Designing a minibinder against a putative transcriptional regulator

How can a small helical protein grip a surface where leucines and aromatic rings lie among lysines, arginines and acidic residues? Covering nonpolar groups is generally favorable, but stripping water from a charge has a cost. That is the problem posed by this site on a putative transcriptional regulator from Alphaproteobacteria.

Target sequence: MTKLNALKKKLLKRPDVRTEYVSLADEFSIAEALIRARAEADMTQEQVAERMQTSQSYVAKLESGRVSPSMKALQRYAAATGARLKISLEHAASQ

Starting binder, 63 residues with two helices joined by a loop: HLSGAARRELERLQREIEALFRELRAQLAAAPGGRAGRRQRRKLEIMIALLTEFERAIARVMQ

Predicted structure:
Amino acid sequence: MTKLNALKKKLLKRPDVRTEYVSLADEFSIAEALIRARAEADMTQEQVAERMQTSQSYVAKLESGRVSPSMKALQRYAAATGARLKISLEHAASQ
Amino acid sequence: HLSGAARRELERLQREIEALFRELRAQLAAAPGGRAGRRQRRKLEIMIALLTEFERAIARVMQ
């Protein structure tokens, strides 16, 4: 999407937006990982919610970052989509 | 706090985000049902999520 890429570039050129975007990066990374796992499983939010025995609304909130997921929620989502949960921490300054 | 010029610029960017949200949601609603539209719908959901990220970032700048 050319419009999306152009808008992303324009927004990240602003130091104030970039600072807030970076401060939310871990939360965004989790939300995006969830969406990709569901997309790779070719499942709808409703199908994931059914397997998790929860509401579609809750799944949508996890995928938007409006709910801070517990470890248990992440494990259940991974199981529902057939994904393996793996967590790593990397030193940014050592690059 | 934000200058008036900085606030006006951020408000313009918010309007650009909202316009693209509307466009992407319209494309999502128009995408073929069933397997034929599955790939397109997944792509659109990811793009909408990215816009949500920037909407949240701008909101934090302006609060």
């Amino acid at each position: 999407m050319t419009k999306l890429n152009a808008l992303k570039k324009k927004l990240l050129k602003r130091p104030d937006v970039r600072t807030e975007y970076v401060s939310l990066a871990d939360e965004f990374s989790i939300a995006e990982a969830l969406i990709r796992a569901r997309a790779e499983a070719d499942m709808t939010q409703e199908q994931v919610a059914e397997r998790m025995q929860t509401s579609q609304s809750y799944v949508a909130k996890l995928e938007s970052g409006r709910v801070s997921p517990s470890m248990k929620a992440l494990q259940r989502y991974a199981a529902a989509t057939g994904a393996r949960l793996k967590i790593s921490l990397e030193h940014a300054a050592s690059q | 706090h934000l200058s008036g010029a900085a606030r006006r610029e951020l408000e313009r960017l918010q309007r650009e985000i909202e316009a693209l949200f509307r466009e992407l949601r319209a494309q999502l609603a128009a995408a073929p049902g069933g397997r034929a539209g599955r790939r397109q719908r997944r792509k659109l959901e990811i793009m909408i999520a990215l816009l949500t990220e920037f909407e949240r970032a701008i909101a934090r700048v302006m609060q």

Every structure and outcome here is a model's prediction, and none comes from an experiment. Each round mutates the current lead, the best design so far, and is judged against it.

Round 1. Q: What does p.Leu10Gln do in the binder's first helix? A: Predicted binding is much weaker. Leu10 rests against target Arg14, whereas the glutamine variant cannot be placed reliably on the target. Arginine has a hydrocarbon stem beneath its charged tip, and leucine probably suits that stem better than a polar amide does. The starting design remains the current lead.

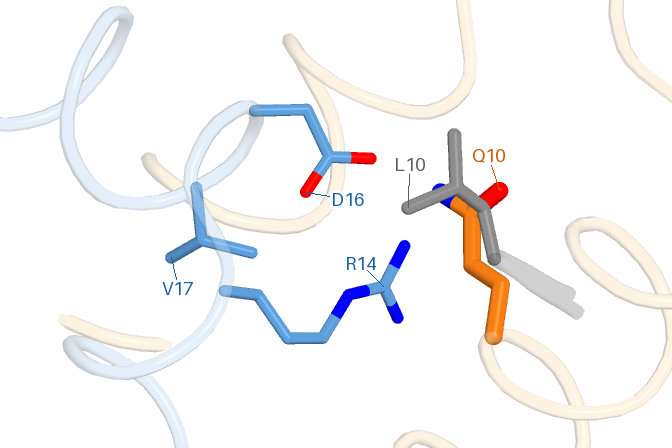
Binder p.Leu10Gln, with the old side chain gray, the new one orange, and target Arg14, Asp16 and Val17 blue. Dashes in these pictures mark polar contacts in a single prediction; the text goes by what most predictions agree on, which may be fewer bonds.

Round 2. Q: How do p.Arg38His and p.Met47Ile fare together in the second helix? A: Predicted affinity falls, and both are dropped. Binder Arg38 forms a salt bridge with target Asp42; histidine instead touches target Ala39 and hydrogen-bonds to its backbone, while binder Arg35 takes up the bridge. Ile47 meets target Met1 and Leu4, as methionine does. Other contacts change too, so neither mutation can be blamed alone.

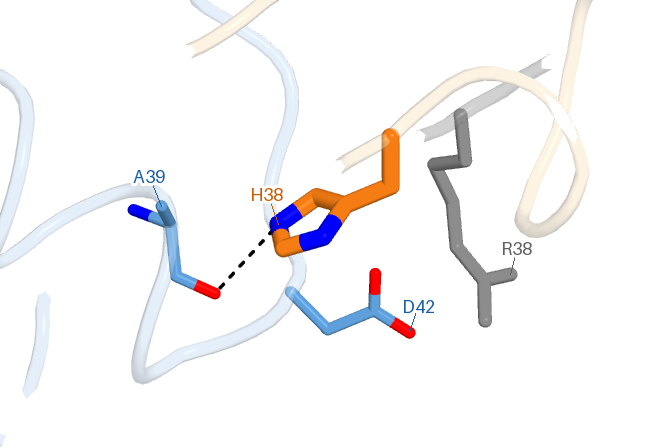
Binder p.Arg38His beside target Ala39 and Asp42.

Round 3. Q: What about p.Met47Phe with p.Arg56Asn, on the same helix? A: The pair is predicted to be very damaging and is set aside. Binder Met47 touches target Met1 and Leu4, while binder Arg56 pairs with target Glu27 and contacts Phe28 and the Ser64 backbone. The variant has no dependable binding geometry. Asparagine lacks arginine's reach and charge, but the rigid phenylalanine could also be responsible.

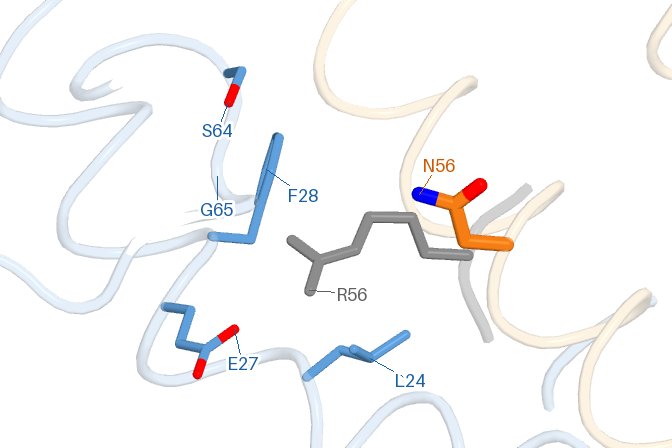
Binder p.Arg56Asn with target Leu24, Glu27, Phe28, Ser64 and Gly65.

Round 4. Q: What follows from p.Glu9Phe and p.Ala57Gly, one in each helix? A: Predicted affinity falls steeply, so neither is kept. Binder position 9 trades a salt bridge with target Arg14 for packing against target Lys10, Leu11, Arg14 and Val17. Binder Ala57 sits against target Glu20 and Tyr21, but glycine only grazes Tyr21 and Phe28, and the binder shifts. Glycine may loosen the helix, or the new ring may pull the binder out of place.

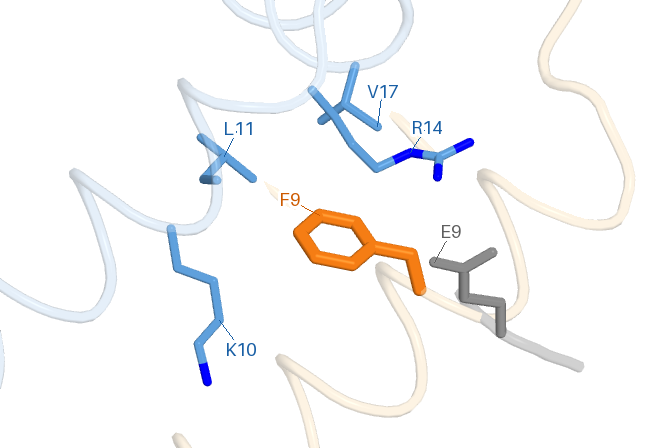
Binder p.Glu9Phe among target Lys10, Leu11, Arg14 and Val17.

Round 5. Q: How does the first helix take p.Leu20Glu? A: The mutation is predicted to be tolerated, though the current lead stays. Binder Leu20 lies against target Lys3 and Leu4; glutamate merely brushes these and Leu7. Perhaps this position is exposed enough for a carboxylate to stay hydrated, so the lost packing costs little.

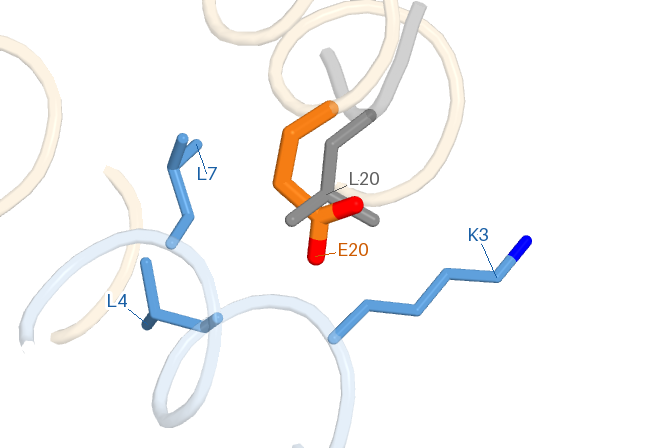
Binder p.Leu20Glu near target Lys3, Leu4 and Leu7.

Round 6. Q: What comes of the neighboring mutations p.Glu9Trp and p.Leu10Asp? A: Together they are predicted to be very harmful, and the pair is discarded. Both original residues contact target Arg14, and no trustworthy arrangement emerges for the variant. Aspartate might seem a natural partner for arginine, but round 1 suggests that losing binder Leu10 is costly. This round alone cannot separate the two effects.

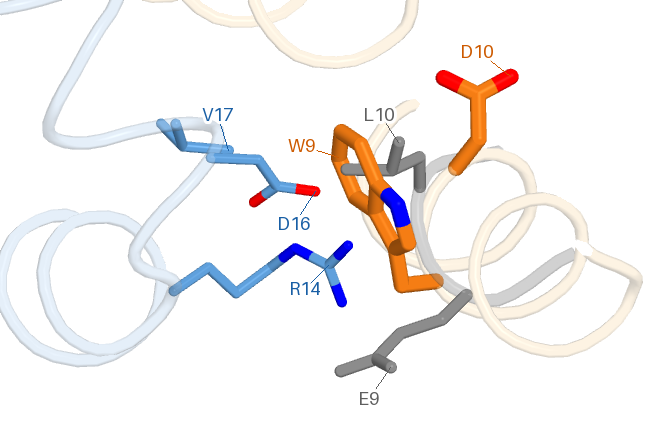
Binder p.Glu9Trp and p.Leu10Asp, overlaid on the earlier design's pose, with target Arg14, Asp16 and Val17.

Round 7. Q: What happens when p.Glu45Asp shortens an acid in the second helix? A: Predicted binding is about the same, and glutamate stays. Either acid forms a salt bridge with target Arg38, and aspartate no longer lies close to the like charge of target Glu63. The retained charge pair may matter more than side-chain length.

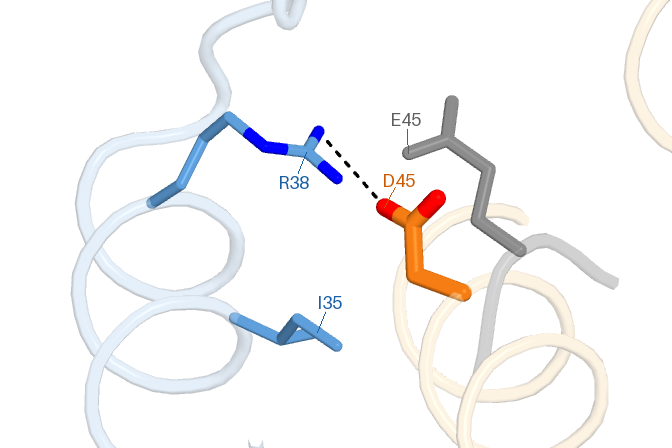
Binder p.Glu45Asp beside target Ile35 and Arg38.

Round 8. Q: And the same shortening in the first helix, p.Glu23Asp? A: It is predicted to be harmless, without displacing the current lead. Binder Glu23 pairs with target Lys3, whereas aspartate makes no lasting contact. This bridge appears dispensable, as exposed ones often are when water competes for both partners.

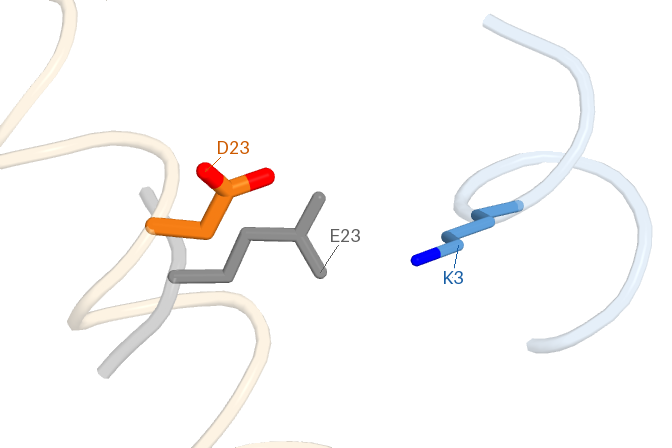
Binder p.Glu23Asp with target Lys3.

Round 9. Q: What do p.Glu9Trp and p.Phe21Arg do together in the first helix? A: Predicted binding is stronger, and this variant becomes the current lead. Trp9 gives up glutamate's salt bridge to lie against target Lys10 and Arg14, whose long cationic side chains can suit an aromatic ring. Binder Phe21 has no persistent target contact, and its replacement approaches target Arg66, a like charge that hardly explains a gain. Neither mutation earns sole credit, but tryptophan's acceptance here points toward Asp10 as the trouble in round 6.

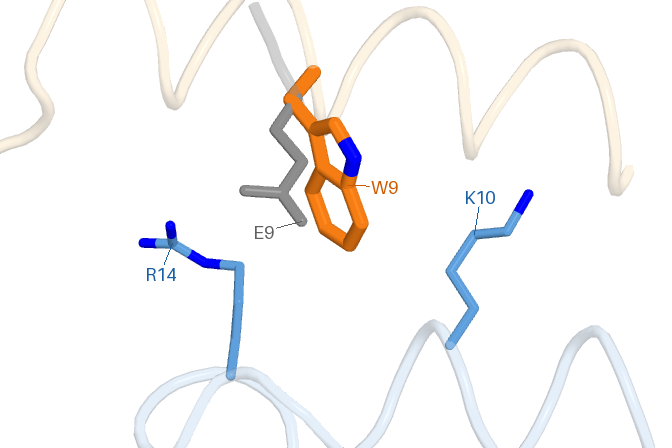
Binder p.Glu9Trp with target Lys10 and Arg14.

Round 10. Q: What does a tryptophan do in the second helix, as p.Glu45Trp? A: Predicted affinity falls sharply, and the mutation is rejected. In the current lead, binder Glu45 touches target Ile35 and pairs with target Arg38. Tryptophan lies against that arginine but makes neither the bridge nor the Ile35 contact. Lost charge, added bulk or both could account for the fall.

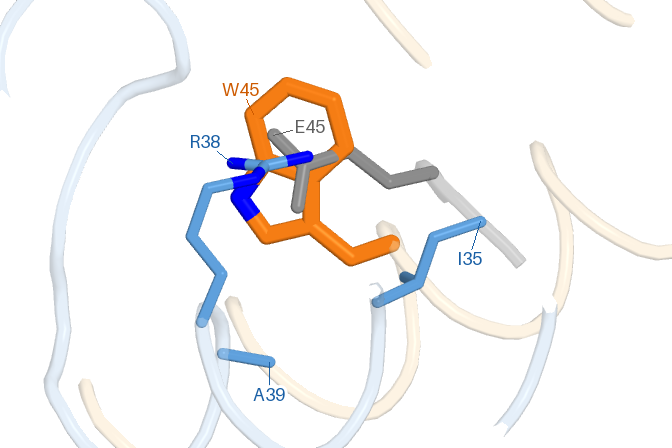
Binder p.Glu45Trp near target Ile35, Arg38 and Ala39.

Round 11. Q: How about a small side chain there, with p.Glu45Ala? A: This too is predicted to be severely damaging, so Glu45 remains. Alanine cannot form a salt bridge with target Arg38, and the variant's placement is uncertain. Since large and small neutral residues both fare badly while aspartate is tolerated, the negative charge is the likeliest requirement.

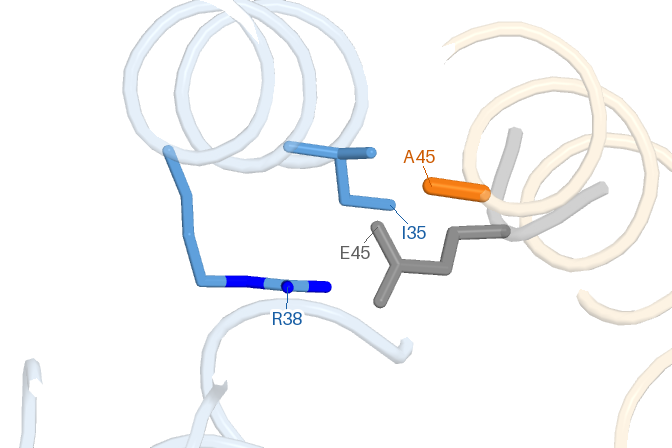
Binder p.Glu45Ala with target Ile35 and Arg38.

Round 12. Q: Where do p.Arg41Lys and p.Ala49Gly, both in the second helix, leave the design? A: Predicted binding is far weaker, and neither goes forward. Binder Arg41 only skims target Asp42, while binder Ala49 sits against target Phe28; the variant yields no reliable complex. Glycine removes a packing methyl group and favors helices less, making it the likelier cause, though it is not tested alone.

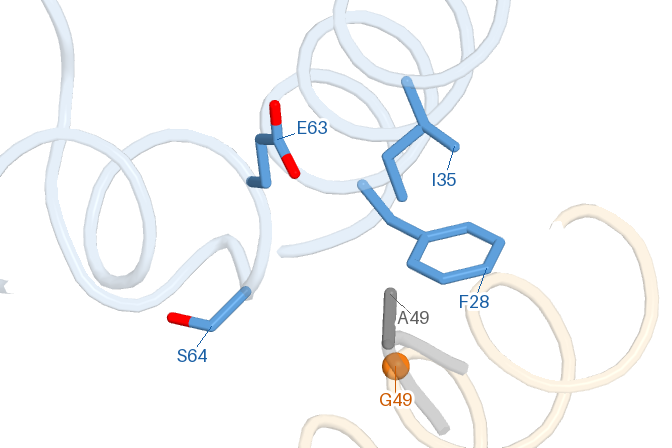
Binder p.Ala49Gly amid target Phe28, Ile35, Glu63 and Ser64.

Round 13. Q: What is the effect of p.Arg42Met, early in the second helix? A: It is predicted to be advantageous and joins the current lead. Binder Arg42 lies against target Arg36 and Ala39, bringing two positive charges close together. Methionine keeps both contacts with a long, flexible, neutral side chain. The gain plausibly comes from removing repulsion while preserving packing.

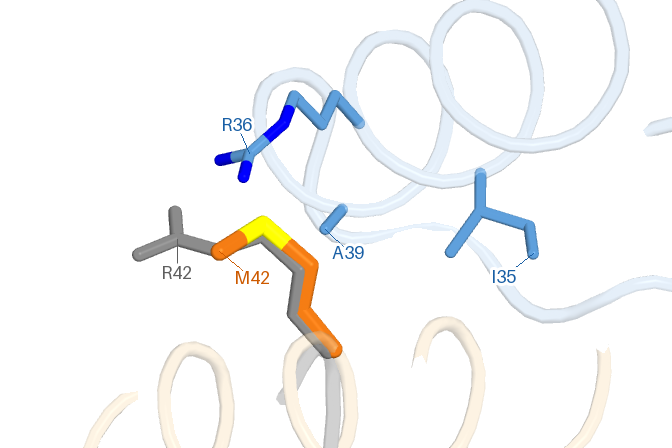
Binder p.Arg42Met beside target Ile35, Arg36 and Ala39.

Round 14. Q: Farther along that helix, what does p.Glu53Thr bring? A: Predicted affinity rises, and the mutation is carried forward. Binder Glu53 contacts target Tyr21, Leu24 and Phe28 and hydrogen-bonds to the backbone of target Ala25. Threonine keeps only the two aromatic partners. Fewer contacts can evidently serve better, perhaps because a small neutral residue avoids the cost of holding a carboxylate in a largely nonpolar patch.

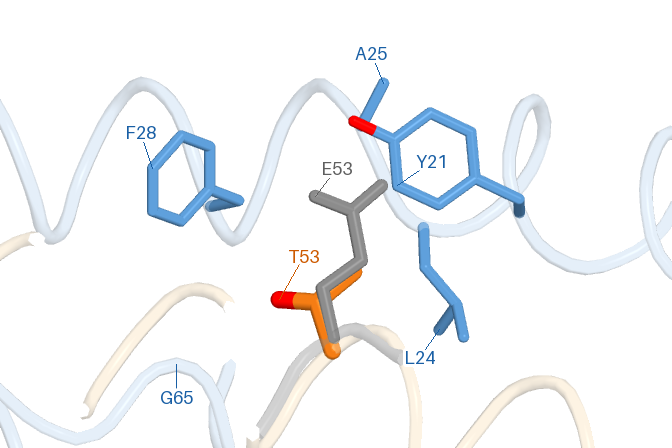
Binder p.Glu53Thr with target Tyr21, Leu24, Ala25, Phe28 and Gly65.

Round 15. Q: One helical turn away, how does p.Leu50Gln fare? A: Predicted affinity is essentially unchanged, and leucine stays. Binder Leu50 nestles against target Leu4, Tyr21 and Phe28. Glutamine loses Leu4, keeps Phe28 and hydrogen-bonds to Tyr21. That bond may repay the lost packing by giving the amide a polar partner.

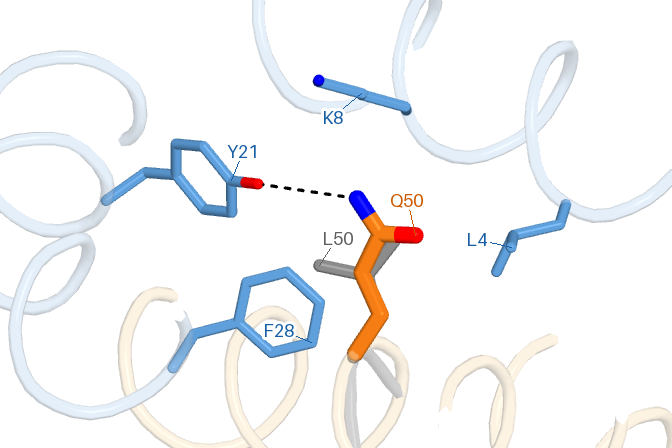
Binder p.Leu50Gln among target Leu4, Lys8, Tyr21 and Phe28.

Round 16. Q: What does p.Arg35Val do in the binder's loop? A: The change is predicted to be tolerated, but it is not adopted. Arg35 touches target Asp42 and forms a salt bridge with it, whereas valine scarcely reaches it. A charge pair made from a loop may be too mobile or too well hydrated to contribute much.

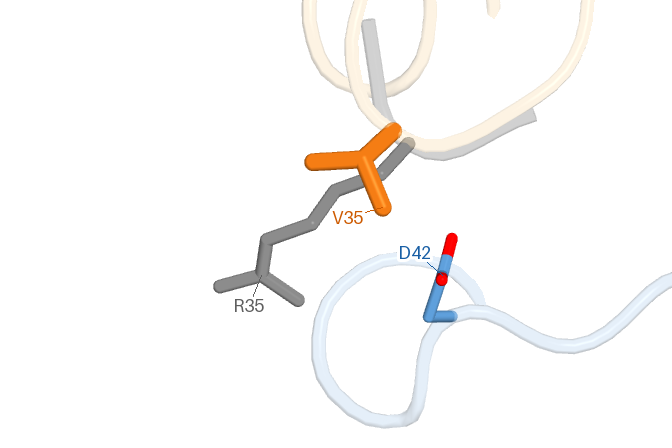
Binder p.Arg35Val near target Asp42.

Round 17. Q: And its loop neighbor, with p.Gly34Asn? A: Predicted binding holds about level, leaving the current lead in place. Binder Gly34 makes only glancing contact with target Asp42, and asparagine has no consistent partner. The position seems peripheral, and asparagine can often adopt the backbone shapes that glycine takes in turns.

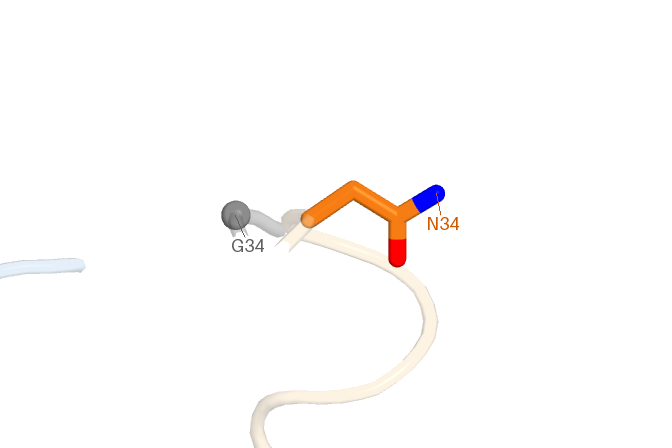
Binder p.Gly34Asn, with no target residue near enough to be drawn.

Round 18. Q: Near the end of the second helix, what comes of p.Val61Thr? A: It is predicted to be harmless, with no gain, so valine is retained. Both side chains rest against target Asp16 and Val17, although the variant loses the bridge between binder Arg60 and target Glu20. Threonine shares valine's branched shape, which probably preserves the fit.

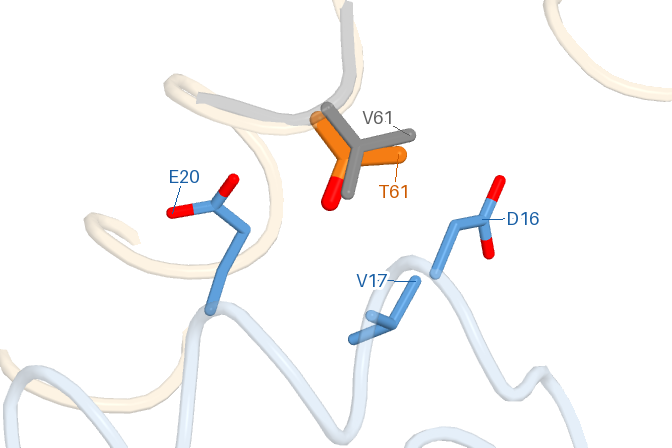
Binder p.Val61Thr beside target Asp16, Val17 and Glu20.

Round 19. Q: How does p.Glu45Asp behave now that the current lead has changed? A: Predicted affinity again stays about the same, and Glu45 is kept. Both acids touch target Ile35, pair with target Arg38 and lie near target Glu63. This supports the inference that the position needs a carboxylate and accepts either length.

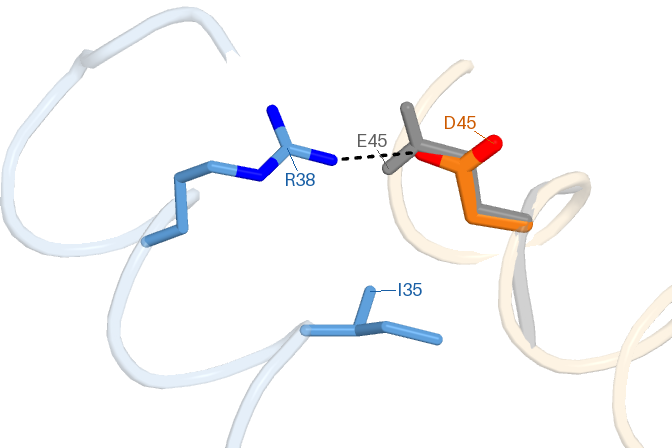
Binder p.Glu45Asp with target Ile35 and Arg38.

The best design overall is the one from round 14, carrying p.Glu9Trp, p.Phe21Arg, p.Arg42Met and p.Glu53Thr. Its predicted binding is far stronger than that of the start, and its interface is modelled with confidence.

Its sequence: HLSGAARRWLERLQREIEALRRELRAQLAAAPGGRAGRRQRMKLEIMIALLTTFERAIARVMQ

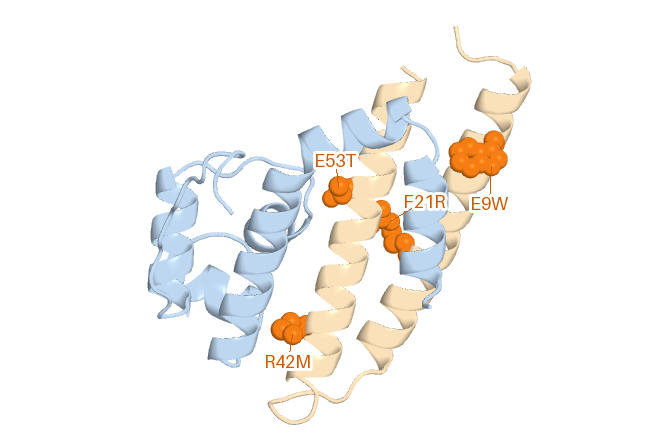
The whole final complex, with the target pale blue, the binder pale orange, and side chains that differ from the start as orange spheres.

What, then, does this target want? On the binder's first helix, the predictions favor leucine at position 10 against target Arg14, and Trp9 against target Lys10 and Arg14, although the benefit of Trp9 appears only together with binder Arg21. On the second helix, they favor an acid at 45 facing target Arg38, a neutral chain such as methionine at 42 beside target Arg36, and a small uncharged residue at 53 against target Tyr21 and Phe28. Binder Leu13, Ile17, Ile46, Phe54 and Ile58 supply further modelled nonpolar packing, though no round tests them.

The predictions disfavor polar replacements for binder Leu10 and loss of the charge at 45. Less certainly, because the evidence comes from paired mutations, they favor keeping binder Arg38, Met47 and Arg56 and avoiding glycine at 49 and 57. Binder positions 20, 23, 34, 35, 50 and 61 accept the substitutions tried. Overall, the favored binder covers the target's nonpolar patches and keeps the salt bridge to target Arg38, while the bridges made by binder Glu23 and Arg35 appear optional.